Mutating a nanobody against an HD domain-containing protein

The target, an HD domain-containing protein: MKAASIRRIKGPTILLGSGTYYDFEDPESSQITIEDIAYGLAYTARFAGQTFSPHLNRRVMYVVAEHCVRGSWAAEASGRPDLALQFLMHETGEPVCGDMTGPLKSLCPEYKTIEKRCEAANAARFGIVFTDPTELKLIDLRMLATERRDLMRWGGEEWDWVKGAEPYDFKIIPWGPDEAAERFLTRYWELTANA

The starting nanobody: EVQLVESGGGLVQPGGSLRLSCAASDYTPSDFDFGWYRQAPGKGREFVAAIMNFNTTAYADSVKGRFTISRDNSKNTVYLQMNSLRAEDTAVYYCAAALSNSPKFDYWGQGTQVTVSS

Predicted structure:
């Protein structure tokens, strides 16, 4: 009996939880699933894992999927339900690239270029078109102001890049990663119901 | 092309149970996610439950804990077990299928009526 043929995997690829390979040199042909997106975002901590809840008075884990779900709710609540799915799906590069903090990313232009290509390819796979980038950015900045209030030992000092963004009224008590994945998938399927 | 046929709808008393089936054909099981949606008269279509590969599931908050979605790929069938039924569960229930890497459900069944009435 001949030994089984060894499948050769070329180039810079990773194996996704679905069992498909993702190729950073060909993200457009990579067959990432919605489940890969949801769990990738849910198992990725924001802010390099440096979050603290003043409400719980302890360190907490706050994951990208929760940010995406809460921002999708905020878009809907502010009269822009047309942006809810777009916000839910605006971090589709991170399941494969991780969540590099903004300051570090500004020092890593090659990473930033790769991340943008992956994000664009993954968004296109799911038919996501960003119809109001200015408003999506404002929602993201207001989410950041809310997260700073609820998930950091922030002393009230002004951050120039968040200036003028008012936090939302809701309070963030973080979900666990598995709950975040479930809520992301539920939200995705709710928002795609109108086919 | 995927073909979906729902069955198992009917009239049931509040608090009762019903099991919906969705027979699927002309598909590769590993490529598709399945969902149940419902539509009450005069209302928009509402997400109920979805099942993905490796039996990952998602549920609308209104049915969580009462409804269970499952699939049996050997029988090409997706099920929705509905327990503790309430009047607000009255609707036409649709089975839907989507490629796991696709933006929306492209395939829909004809629907089956569920009526919860005392």
């Amino acid at each position: 009996m001949k030994a089984a043929s060894i499948r050769r995997i070329k180039g810079p690829t990773i194996l996704l939880g679905s069992g498909t390979y993702y190729d950073f040199e060909d993200p457009e042909s990579s067959q990432i699933t919605i489940e890969d997106i949801a769990y990738g975002l849910a198992y990725t901590a924001r802010f390099a894992g440096q979050t603290f809840s003043p409400h719980l008075n302890r360190r907490v884990m706050y994951v990208v999927a929760e940010h995406c779900v809460r921002g999708s709710w905020a878009a809907e609540a502010s009269g822009r339900p047309d942006l809810a799915l777009q916000f839910l799906m605006h971090e589709t590069g991170e399941p494969v690239c991780g969540d590099m903090t903004g300051p570090l990313k500004s020092l890593c232009p090659e990473y930033k270029t790769i991340e943008k290509r992956c994000e664009a390819a993954n968004a296109a796979r799911f038919g996501i078109v960003f119809t109001d980038p200015t408003e999506l950015k404002l929602i993201d900045l207001r989410m950041l102001a809310t997260e700073r209030r609820d998930l950091m030992r922030w002393g009230g000092e002004e951050w120039d890049w968040v200036k003028g963004a008012e936090p939302y009224d809701f309070k963030i008590i973080p979900w666990g990663p598995d709950e975040a994945a479930e809520r992301f998938l539920t939200r995705y399927w709710e928002l795609t119901a109108n086919a | 092309e995927v073909q979906l046929v729902e069955s198992g709808g009917g009239l049931v008393q509040p608090g009762g149970s019903l099991r919906l089936s969705c027979a699927a054909s002309d598909y590769t099981p590993s490529d598709f996610d399945f969902g149940w949606y419902r539509q009450a008269p005069g209302k928009g279509r509402e997400f109920v439950a979805a099942i993905m590969n490796f039996n990952t599931t998602a549920y609308a908050d209104s049915v969580k804990g009462r409804f269970t979605i499952s699939r049996d790929n050997s029988k090409n069938t997706v099920y929705l077990q509905m327990n503790s039924l309430r009047a607000e569960d009255t609707a036409v229930y649709y089975c839907a299928a989507a490629l796991s890497n696709s933006p929306k459900f492209d395939y829909w069944g004809q629907g089956t009526q569920v009526t919860v009435s005392s």

The site centered on a target helix bearing Trp189. Around that side chain lay the binder's Asp33 (CDR1), Phe47 (framework), Ala50 and Met52 (CDR2) and Phe105 (CDR3). Further CDR3 residues reached the target's Gln31, Thr33, Ile34, Arg125 and Phe126. Numbering runs sequentially along each chain, without an antibody scheme.

All structures and binding outcomes here came from computation rather than experiment. Each step mutated the baseline, the best design so far, and was compared with it.

The first step changed threonine 56 to leucine, proline 103 to leucine and lysine 104 to tryptophan, and the predicted binding call was a large loss. Thr56 in CDR2 had hydrogen-bonded to the target's Glu35, which leucine's side chain cannot do. Pro103 had rested against target Phe126 and Gly127, while Lys104 had hardly engaged. No reliable pose emerged, and no single mutation could be blamed.

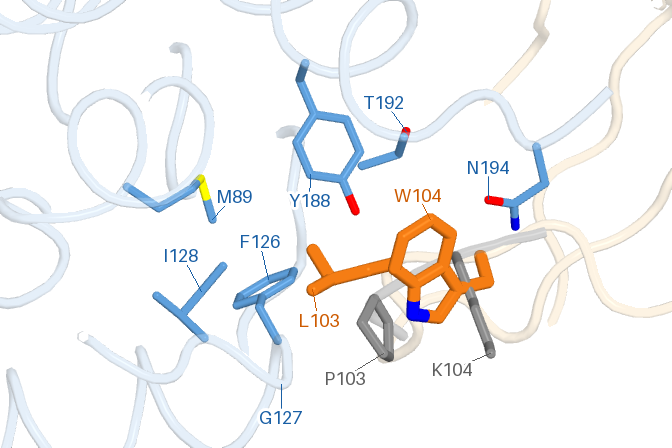
Proline 103 to leucine and lysine 104 to tryptophan near target Phe126 and Tyr188, with old side chains gray, new ones orange and target residues blue. In every panel, a dashed line is a polar contact in that particular model; the description keeps to bonds found in a majority of the models.

Swapping proline 103 to phenylalanine alone left a far weaker predicted binder. Besides packing, the proline had made a backbone hydrogen bond to the target's Tyr188. The variant could not be placed confidently, perhaps because an aromatic ring was too bulky there.

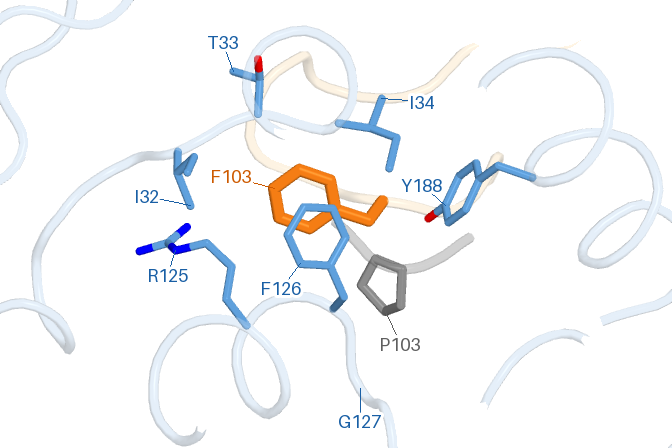
Proline 103 to phenylalanine, beside target Phe126, Gly127 and Tyr188.

CDR3 was next modified by serine 100 to proline, asparagine 101 to aspartate and proline 103 to valine, and predicted affinity fell sharply. Ser100 had shared a backbone hydrogen bond with the target's Ile34, and Asn101 had bonded to its Gln31. Proline lacks a backbone NH and aspartate adds charge, so either might have disturbed the loop, but there was no dependable pose to inspect.

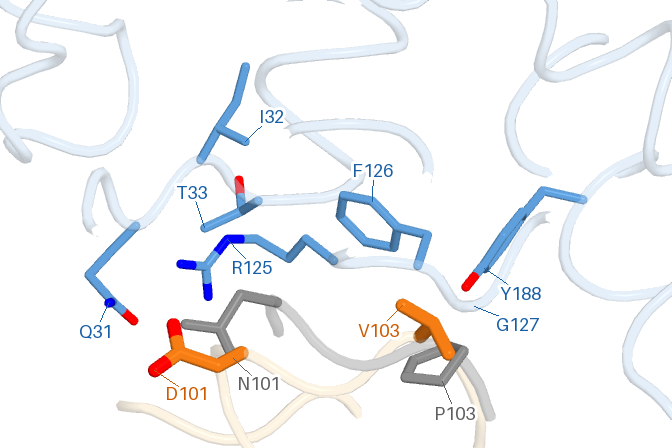
Proline 103 to valine and asparagine 101 to aspartate, laid onto the earlier pose near target Gln31, Arg125 and Phe126.

For alanine 50 to serine, phenylalanine 54 to proline and phenylalanine 105 to histidine, the computed call was a large loss. Ala50 and Phe105 had both leaned on the target's Trp189, and Phe54 on its Ser18. The placement became uncertain. Greater polarity around the tryptophan or a distorted CDR2 could have been responsible.

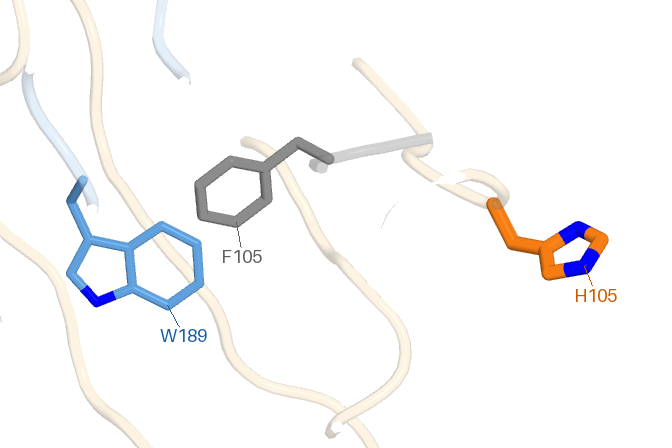
Phenylalanine 105 to histidine, laid onto the earlier pose beside target Trp189.

Swapping phenylalanine 105 to valine left an about equally good predicted binder. The smaller side chain only grazed the target's Trp189, while the binder's framework Tyr37 began packing against it, possibly compensating. The ring at 105 seemed dispensable, although the starting design remained the baseline.

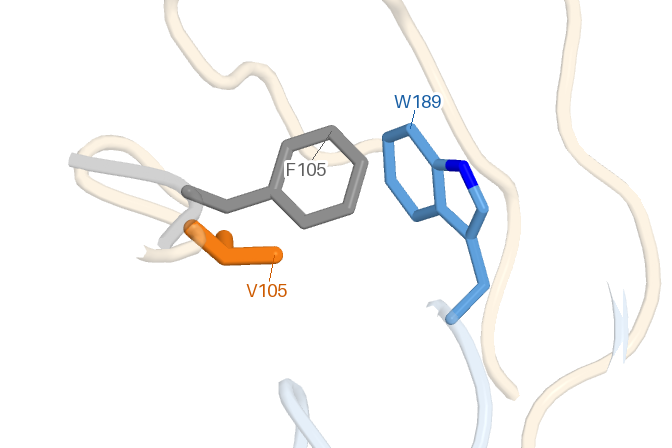
Phenylalanine 105 to valine, next to target Trp189.

With alanine 98 to arginine in CDR3, predicted affinity rose greatly. Alanine had scarcely reached the target's Trp189, whereas arginine lay against it and hydrogen-bonded to target Thr192. Arginine can cover an aromatic surface while its tip donates hydrogen bonds, which probably explains the gain. The binder's Tyr37 also packed on Trp189, but that had brought no net benefit in the previous step. Arg98 entered the baseline.

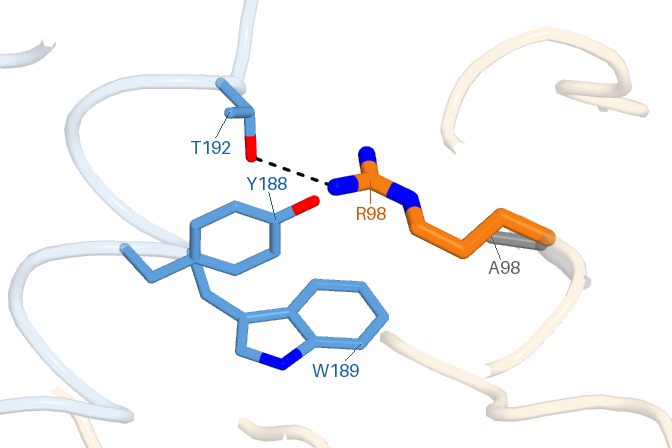
Alanine 98 to arginine, with target Tyr188, Trp189 and Thr192.

The predicted call for asparagine 101 to serine was essentially no change. Serine preserved the hydrogen bond to the target's Gln31 but gave up packing on Thr33 and a backbone bond to Arg125. Those contacts apparently mattered little, and the baseline kept Asn101.

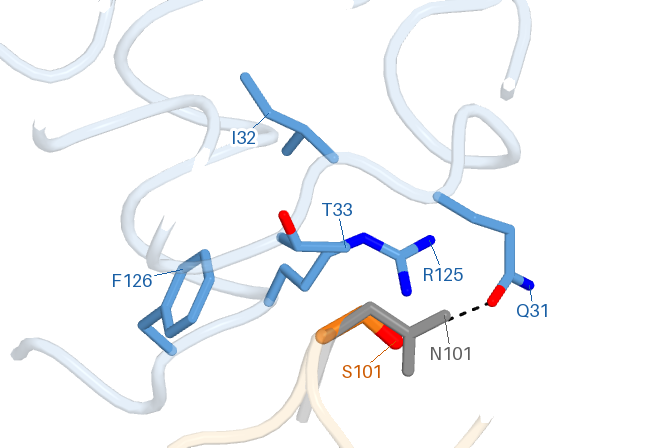
Asparagine 101 to serine, near target Gln31, Thr33 and Arg125.

Swapping threonine 56 to tyrosine left a much weaker binder in the prediction. Threonine had both packed against and hydrogen-bonded to the target's Glu35, while the tyrosine variant found no convincing pose. The large ring may have crowded this edge of the site, as leucine might have in the first step.

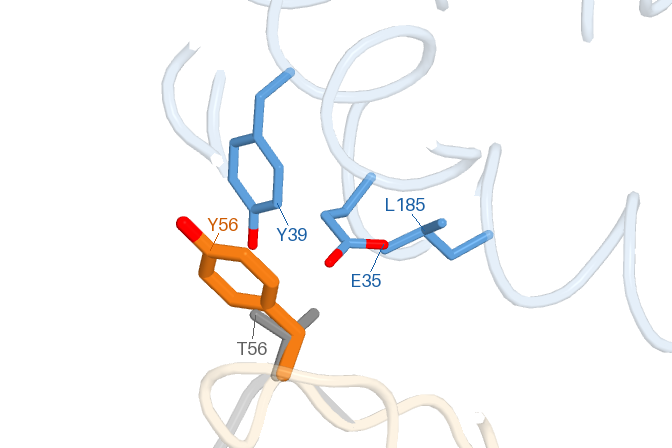
Threonine 56 to tyrosine, among target Glu35, Tyr39 and Leu185.

The next step combined alanine 58 to isoleucine, asparagine 101 to serine and proline 103 to alanine, and modelled affinity rose. In CDR2, Ala58 had touched the target's Leu185 and Thr186; isoleucine spanned Glu182, Leu185 and Trp189. Ser101 held the bond to target Gln31, and Ala103 still met Phe126. Meanwhile, the binder's Thr56 stopped packing on Glu35, and its Tyr59 lost a backbone bond to Thr186. Broader hydrophobic coverage at 58 may have helped, and Ser101 alone had been neutral, but the credit could not be divided. All three joined the baseline.

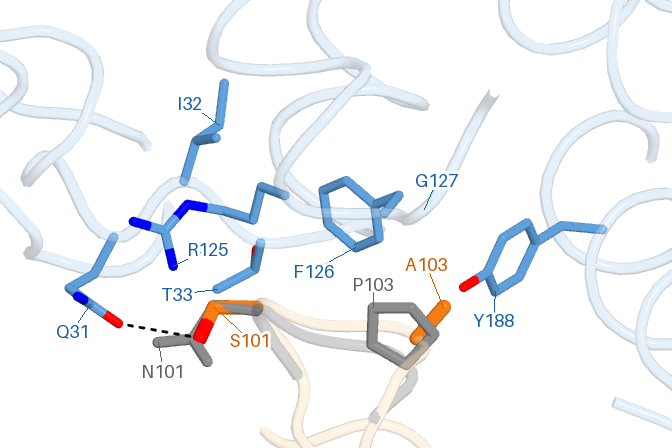
Asparagine 101 to serine and proline 103 to alanine, near target Gln31, Arg125 and Phe126.

For phenylalanine 54 to serine with arginine 98 to methionine, the predicted call was a loss. Ser54 traded packing on the target's Ser18 for a hydrogen bond to Glu35. Met98 covered target Trp189 and Thr192 but could not reproduce arginine's hydrogen bonds to Thr192, and the binder's Ile58 slipped off Glu182. A new bond from binder Ser102 to the target's Arg125 backbone evidently did not compensate. The result suggested that arginine's polar tip mattered, although losing Phe54 may also have hurt. The baseline stood.

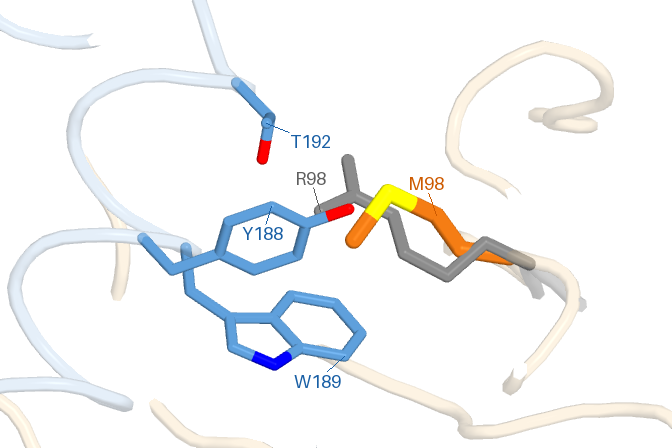
Arginine 98 to methionine, against target Tyr188, Trp189 and Thr192.

Swapping aspartate 33 to asparagine and alanine 103 to valine left a stronger predicted binder. Asn33 stayed against the target's Trp189 and added a hydrogen bond to Glu35, a carboxylate that aspartate would tend to repel. Val103 extended alanine's contact with target Phe126 to Tyr188 and Thr192. The binder's Phe105 gained contact with Ala195, while Arg98 lost its bond to the Thr192 backbone and Ser101 left Thr33. Either mutation could have driven the gain, and both entered the baseline. Valine's acceptance here also cast suspicion on its companions in the third step, although the background differed.

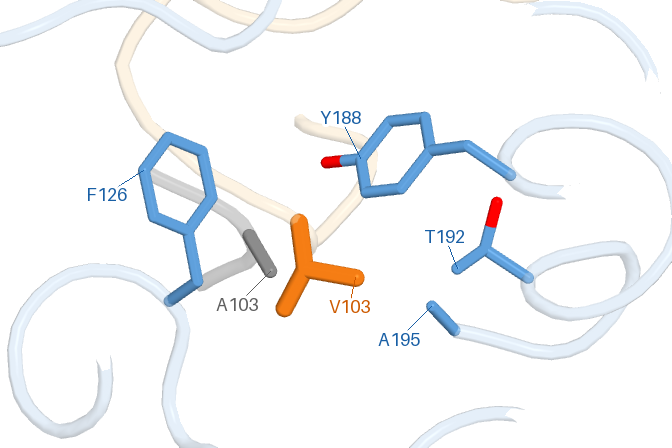
Alanine 103 to valine, with target Phe126, Tyr188 and Thr192.

When threonine 56 to glycine, arginine 98 to phenylalanine and phenylalanine 105 to methionine were combined, predicted affinity fell steeply. Phe98 retained packing on the target's Trp189 but lost Tyr188 and the bond to Thr192. Neither Met105 nor Gly56 kept a steady contact, though Thr56 had already been marginal. The binder's Met52 and Ile58 came off Trp189, and its Arg45 lost a bond to the Ala193 backbone. New contacts from binder Tyr37 to Thr192 and Ile58 to Thr186 accompanied this shift. Thinner coverage of the tryptophan was a plausible cause, and the baseline stayed.

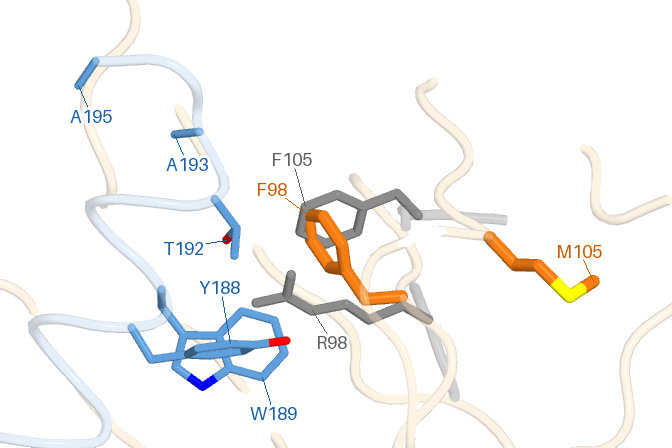
Arginine 98 to phenylalanine and phenylalanine 105 to methionine, near target Tyr188, Trp189 and Thr192.

The computed call for asparagine 33 to phenylalanine, glycine 35 to asparagine and alanine 50 to phenylalanine was a large loss. All three original residues had bordered the target's Trp189, Gly35 only faintly. The binder moved to a different pose, where none of the replacements made lasting contact. The larger side chains had probably filled the space the tryptophan needed, and the Asn33 bond to target Glu35 was gone too.

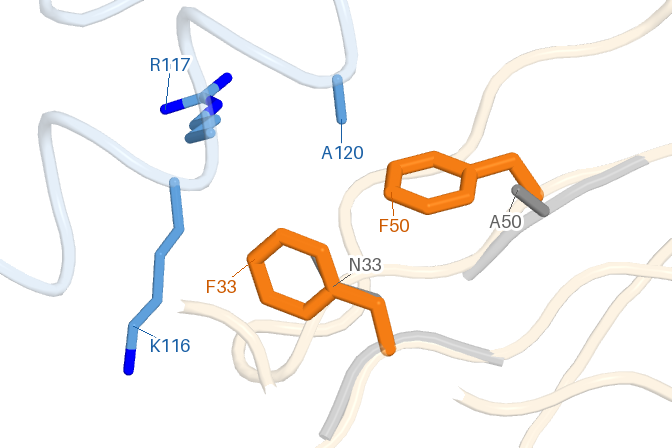
Asparagine 33 to phenylalanine and alanine 50 to phenylalanine, with the old binder laid onto the new pose near target Lys116, Arg117 and Ala120.

Swapping isoleucine 58 to proline left a predicted binder of about equal strength. Proline kept the target's Leu185 and picked up Thr186, while releasing Glu182 and Trp189. Isoleucine's longer reach therefore seemed unnecessary, which weakened the coverage explanation for the earlier gain. The baseline retained Ile58.

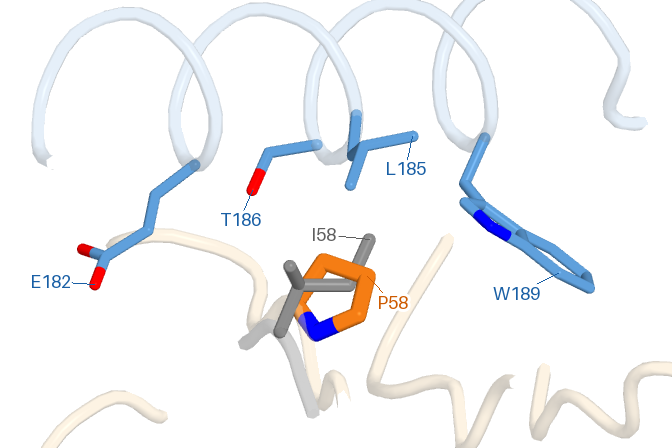
Isoleucine 58 to proline, beside target Glu182, Leu185, Thr186 and Trp189.

With isoleucine 58 to valine, expected affinity held roughly steady. Valine packed on the target's Glu182, Leu185 and Thr186 without reaching Trp189. Contact with Leu185 was common to every residue tried here, suggesting that a modest nonpolar side chain sufficed. The baseline was unchanged.

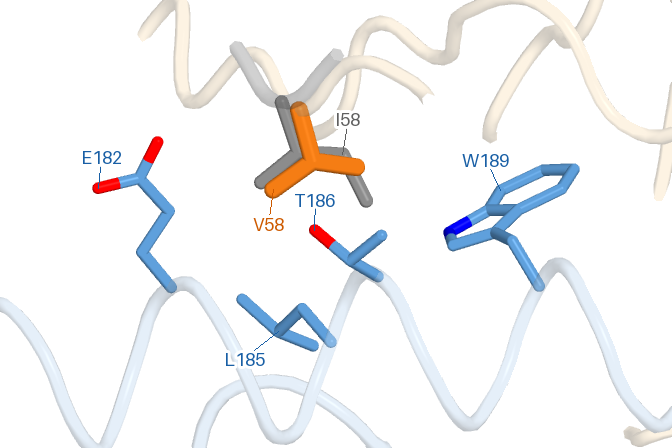
Isoleucine 58 to valine, beside target Glu182, Leu185, Thr186 and Trp189.

The best design overall carried Asn33, Ile58, Arg98, Ser101 and Val103. It had a confidently modelled interface and was predicted to bind far better than the start.

Its sequence: EVQLVESGGGLVQPGGSLRLSCAASDYTPSDFNFGWYRQAPGKGREFVAAIMNFNTTIYADSVKGRFTISRDNSKNTVYLQMNSLRAEDTAVYYCAARLSSSVKFDYWGQGTQVTVSS

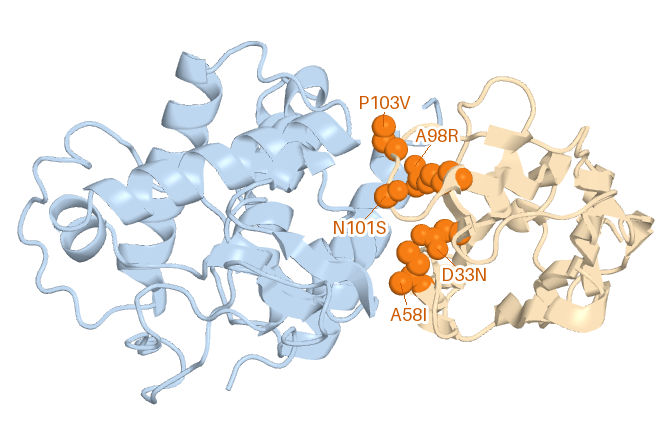
The final complex, with the target pale blue, the binder pale orange and side chains differing from the start as orange spheres.

For this target, the predictions favored enclosing Trp189 while leaving it room, using the binder's Tyr37, Phe47, Met52 and a small Ala50. The clearest preference was arginine at binder position 98, packing on target Tyr188 and Trp189 and bonding to Thr192. Favored as a pair were a neutral hydrogen-bond donor at 33, facing target Glu35, and a compact hydrophobic residue at 103, against Phe126 and Tyr188. The backbone bond from binder Ser100 to target Ile34 and the salt bridge from binder Lys64 to target Glu182 also featured in the best design.

The predictions allowed some freedom in the binder: isoleucine, valine or proline at 58, asparagine or serine at 101, and phenylalanine or valine at 105. They argued against large aromatic rings at 56 and 103 and, on evidence from combined mutations only, against added bulk at 33, 35 and 50, proline at 100, or a purely hydrophobic replacement for Arg98.